The binder covers a largely hydrophobic stretch of ArsD, an arsenical resistance protein from Eubacterium. This surface consists of short helices bearing an exposed tryptophan, bordered by loops and polar side chains. All structures and binding effects here are inferred by computation, not observed.

Target: MGMAEINIYETTLNHNGEQGIIDFNVLLKAFQNAGITINVFNIWDNPSLMTEVRPVEQVLLQEGVEAMPITVVGGEIWKKGAYPDYSELMMWSAKTE

Starting 66-residue minibinder: MTKAEKLYEEHPEEIEFLLKVFGSRKDLEKAFESEEVLNKAAKQWGEDPEELKKLLEKIIEEYFKN

Every swap is in the binder, and each mutant is compared with the template, meaning the best design so far.

## F17K

The predicted interaction between the target and the F17K mutant suffers badly, leaving no reliable binding pose. The binder's Phe17 lies against the target's Ile43, Met50, Thr51, Leu60 and Leu61. Lysine probably loses the ring's broad packing and puts a charge into a greasy patch.

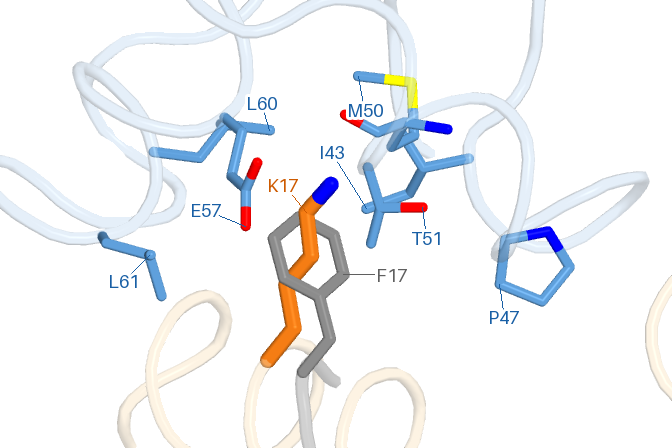
F17K (old side chain gray, new orange) beside target Ile43, Met50, Leu60 and Leu61 (blue). Dashes in these pictures mark polar contacts in a single prediction; only those that persist from model to model count as bonds in the text.

## K40Y

In the K40Y mutant, the modelled interaction is greatly weakened. Binder Lys40 rests on target Asn42, Trp44 and Asp45, forming a salt bridge with the aspartate. Tyrosine cannot supply that charge, which may be why no convincing complex emerges.

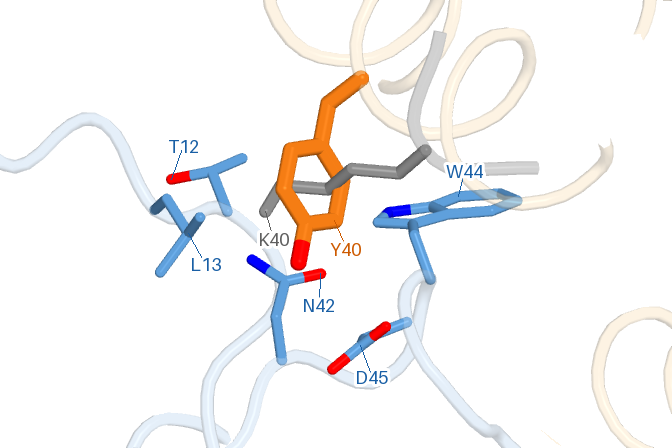
K40Y with target Asn42, Trp44 and Asp45.

## E14R

E14R makes predicted binding much weaker, and the binder's placement becomes uncertain. Its Glu14 packs against target Pro47 and Ser48 and hydrogen-bonds to the serine. Arginine is longer and oppositely charged, and likely cannot reproduce that bond.

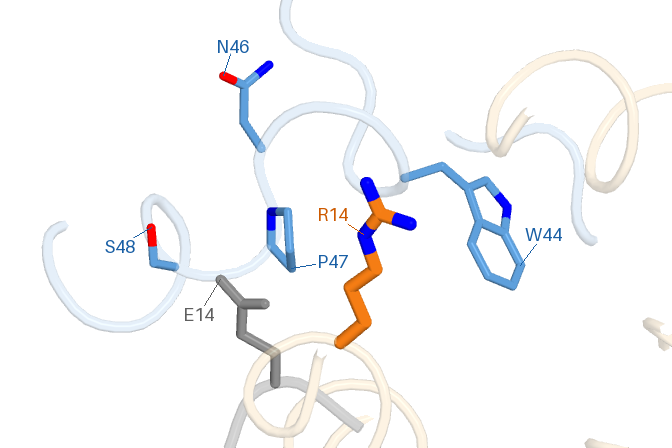
E14R with target Pro47 and Ser48.

## K40F/Q44K

Under K40F/Q44K, expected affinity drops sharply, with no dependable pose. The binder again gives up its salt bridge to target Asp45, while its Gln44 only grazed target Trp44, Asp45 and Asn46. The lost bridge is a plausible cause, but the swaps aren't separated.

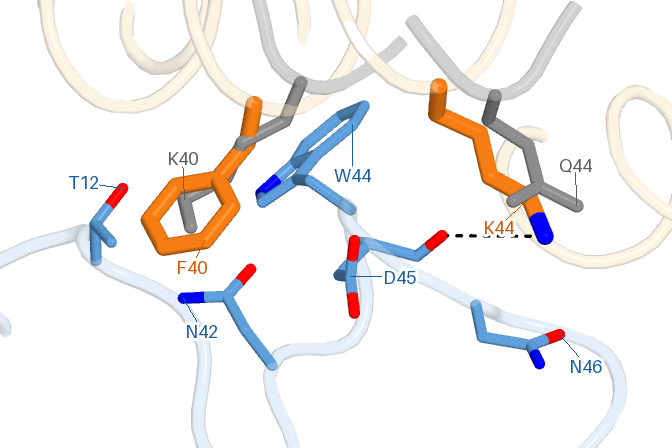
K40F/Q44K with target Trp44, Asp45 and Asn46.

## E14N/K30L

E14N/K30L comes out strongly unfavorable for predicted binding, and the docking is unresolved. Asparagine at binder position 14 may be too short to reach target Ser48. Binder Lys30 merely brushed target Leu13, though its replacement could contribute too.

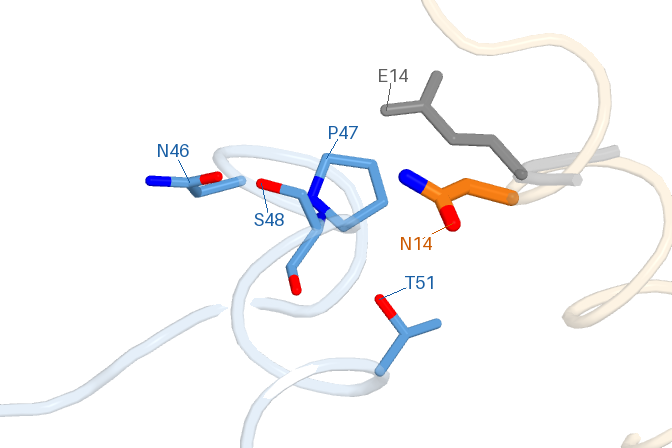
E14N with target Pro47 and Ser48.

## K20E

The computed interaction suffers heavily with K20E, which yields no trustworthy complex. Binder Lys20 simply leans on target Leu61, so contacts alone hardly explain the size of the loss. Glutamate offers less hydrocarbon for packing and might be repelled by this acidic part of the target.

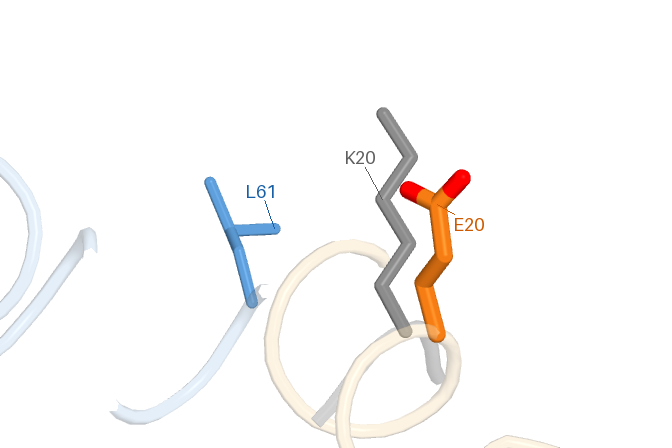
K20E with target Leu61.

## F17Y/V37N

In the F17Y/V37N mutant, the predicted interaction is severely weakened and no clear pose survives. Both swaps add polarity to nonpolar contacts: a hydroxyl on the ring facing target Ile43 and Leu60, and an amide where binder Val37 meets target Thr12 and Trp44. Either could be costly.

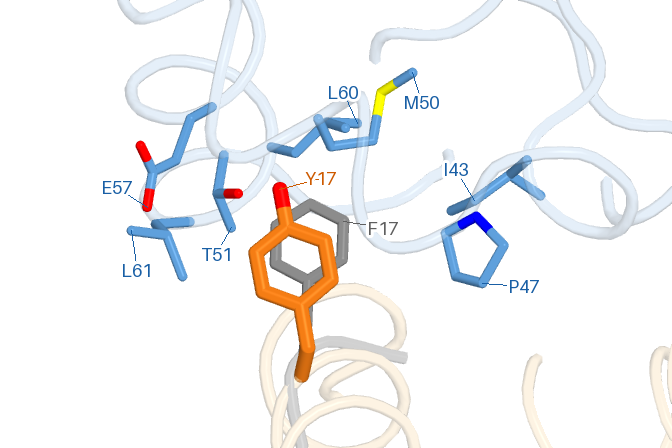
F17Y with target Ile43, Met50, Leu60 and Leu61.

## V21T/E36T

V21T/E36T makes modelled binding far weaker, without a settled orientation. Binder Val21 sits against target Leu60 and Gly64 and shares a backbone hydrogen bond with target Val65. Threonine has a similar shape, but its hydroxyl may suit that spot poorly. Binder Glu36 only skimmed target Thr12, yet cannot be ruled out.

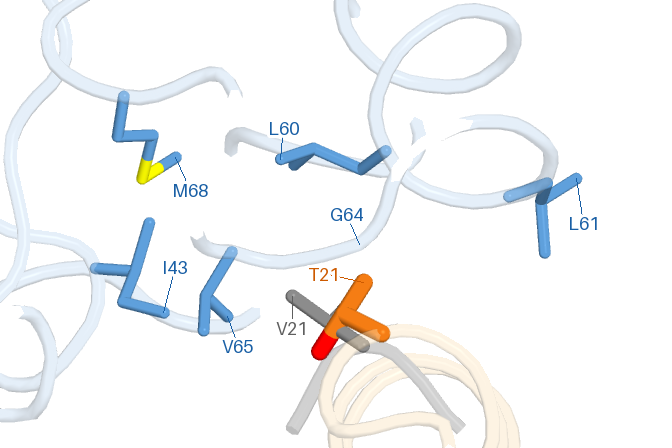
V21T with target Leu60, Gly64 and Val65.

## E14R/F22Y

Under E14R/F22Y, predicted affinity plunges and the model finds no credible arrangement. Binder Phe22 packs against target Trp44 and Val65, where a hydroxyl might be awkward. However, E14R does this much damage alone, so we learn little about the tyrosine.

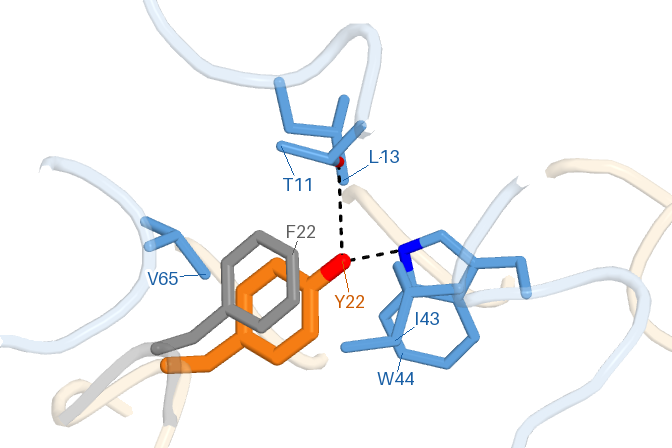
F22Y with target Trp44 and Val65.

## L18I/K40R

L18I/K40R is favorable for predicted binding and becomes the template. Binder Ile18 keeps leucine's contacts with target Ile43, Trp44 and Pro47. Binder Arg40 retains lysine's partners, including the salt bridge to target Asp45, against which binder Gln44 now packs too. Both swaps preserve the chemistry and may refine the fit, but neither can be credited separately.

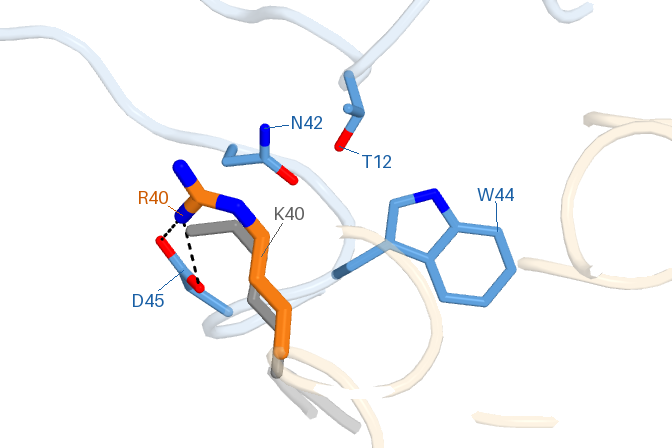
K40R with target Asn42, Trp44 and Asp45.

## F17T/V37F

The modelled interaction with the F17T/V37F mutant suffers greatly, and its position on the target is left in doubt. Threonine is probably too small to cover the target's Ile43, Met50 and Leu60, while phenylalanine may crowd target Thr12 and Trp44 where valine fitted.

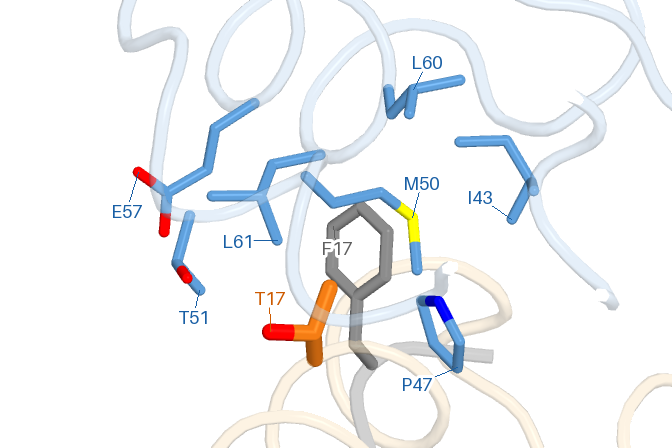
F17T with target Ile43, Met50, Leu60 and Leu61.

## E14M/E36S

In the E14M/E36S mutant, the predicted interaction is much weakened. Binder Met14 still touches target Pro47 but loses the hydrogen bond to Ser48, and binder Ser36 nearly lets go of target Thr12. Target Pro47 also gains binder Phe17 as a partner and loses binder Gln44. The missing bond fits the earlier results at position 14, though both swaps may matter.

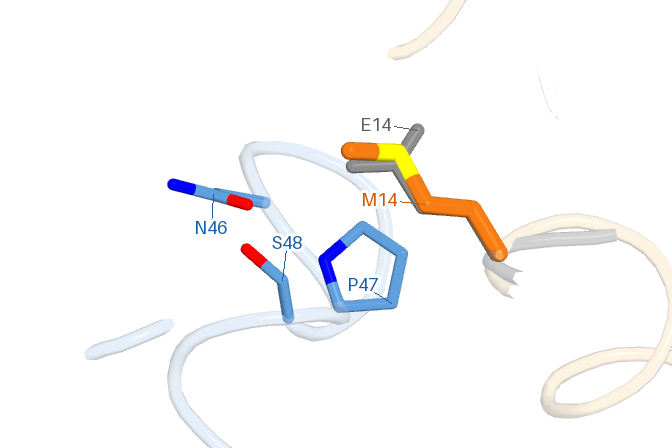
E14M with target Asn46, Pro47 and Ser48.

## Q44H

Q44H makes predicted binding stronger and is carried forward. In the template, binder Gln44 packs against target Asp45 and Pro47. Histidine keeps both, adds Asn46 and hydrogen-bonds to the backbone of Asp45, so its rigid polar ring seems well matched to this edge. Binder Glu14 and Phe17 also pick up packing against target Ser48 and Glu57, respectively.

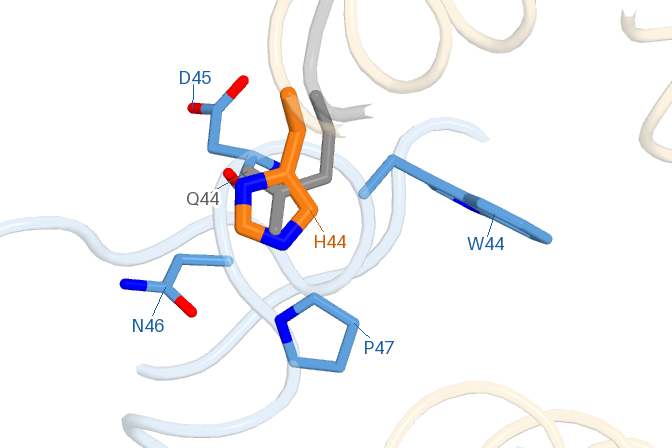
Q44H with target Asp45, Asn46 and Pro47.

## A31E

Under A31E, expected affinity holds about steady, so the template stays. Binder Ala31 scarcely reaches target Leu13 and Trp44, whereas glutamate packs against both and hydrogen-bonds to the tryptophan. Binder Phe22 and Leu28 gain contacts as well. These additions don't explain the flat result, though the cost of partly burying a charge might offset them.

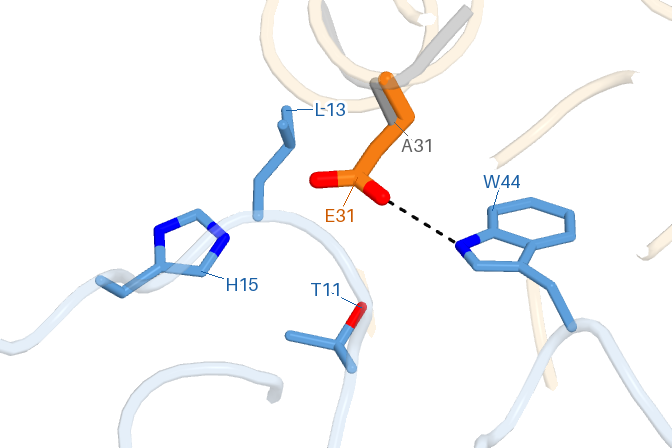
A31E with target Leu13, His15 and Trp44.

## A31E/L56M

A31E/L56M favors binding in the prediction and becomes the template. Binder Glu31 now packs against target Leu13, His15 and Trp44, hydrogen-bonding to the last two. Binder Ser34 meets target Leu13, and binder Phe22 meets target Ile43. Since A31E alone was neutral, L56M appears to tip the balance. Neither leucine nor methionine there holds a steady target contact, so any effect is presumably indirect.

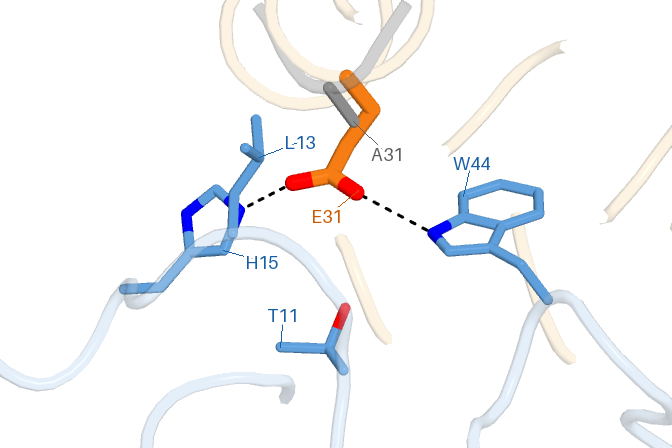
A31E with target Thr11, Leu13, His15 and Trp44.

## E36F/R40I

The predicted interaction between the target and the E36F/R40I mutant suffers. Binder Ile40 still lies against target Trp44 and Asp45 but gives up the salt bridge and the Asn42 contact. Binder Phe36 only brushes target Thr12, where glutamate packed. Elsewhere, binder Ser34 leaves target Leu13, while binder Leu28 and Glu31 gain contacts that apparently cannot compensate.

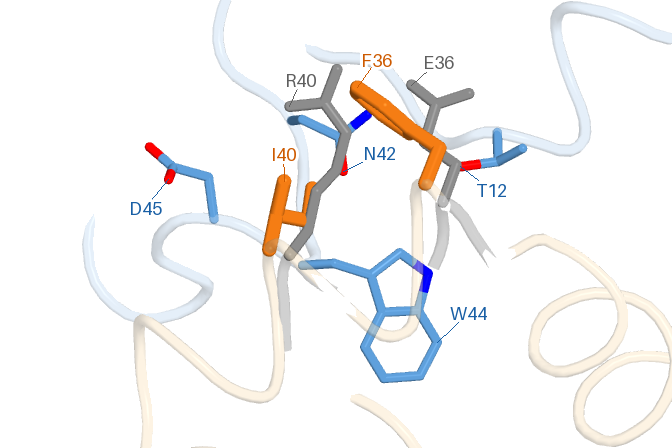
E36F/R40I with target Thr12, Asn42, Trp44 and Asp45.

## V21P/E31M

In the V21P/E31M mutant, the computed interaction is drastically weakened, with no well-defined complex. Proline likely distorts the binder's second helix where Val21 makes its backbone bond to target Val65. Methionine also removes the carboxylate that bonds to target His15 and Trp44, so the blame may be shared.

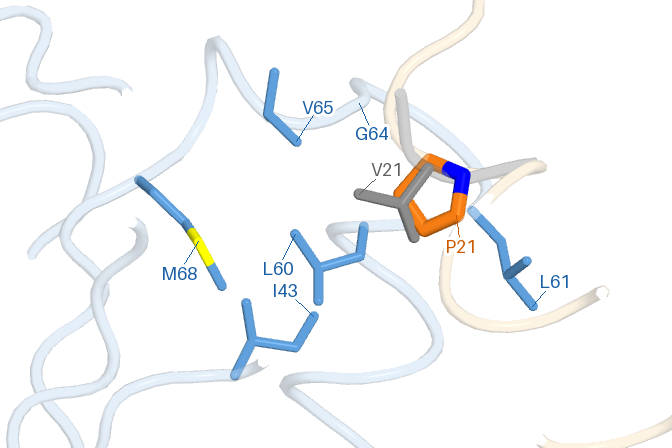
V21P with target Leu60, Gly64 and Val65.

## What this target wants

The best design carries L18I/A31E/K40R/Q44H/L56M. It is predicted to bind far better than the start, with a confidently modelled interface.

Final sequence: MTKAEKLYEEHPEEIEFILKVFGSRKDLEKEFESEEVLNRAAKHWGEDPEELKKLMEKIIEEYFKN

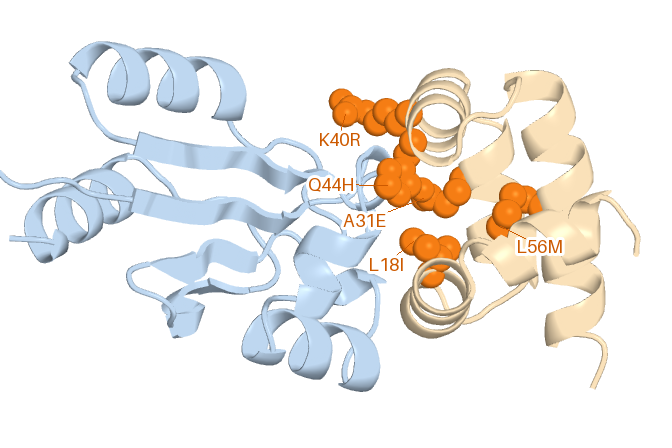
The final complex, with the target pale blue, the binder pale orange and side chains changed from the start as orange spheres.

The predictions favor a hydrophobic center. Binder Phe17 covers the target's Ile43, Met50, Leu60 and Leu61, with Val21 alongside at target Leu60, Gly64 and Val65. Binder Ile18, Phe22, Phe32 and Val37 surround target Trp44.

Around that center, they favor specific polar partners on the binder: Glu14 for target Ser48, a positive side chain at 40 for target Asp45, and His44 for that aspartate's backbone. Lys20 is worth keeping beside target Leu61. Glu31 reaches target His15 and Trp44, but improves the prediction only together with Met56.

Avoid lysine at binder position 17, arginine at 14, glutamate at 20 and tyrosine at 40. The paired swaps also suggest, less firmly, avoiding polar groups at 17, 21 and 37, bulk at 37, proline at 21, and anything that sacrifices the hydrogen bond at 14 or the salt bridge at 40.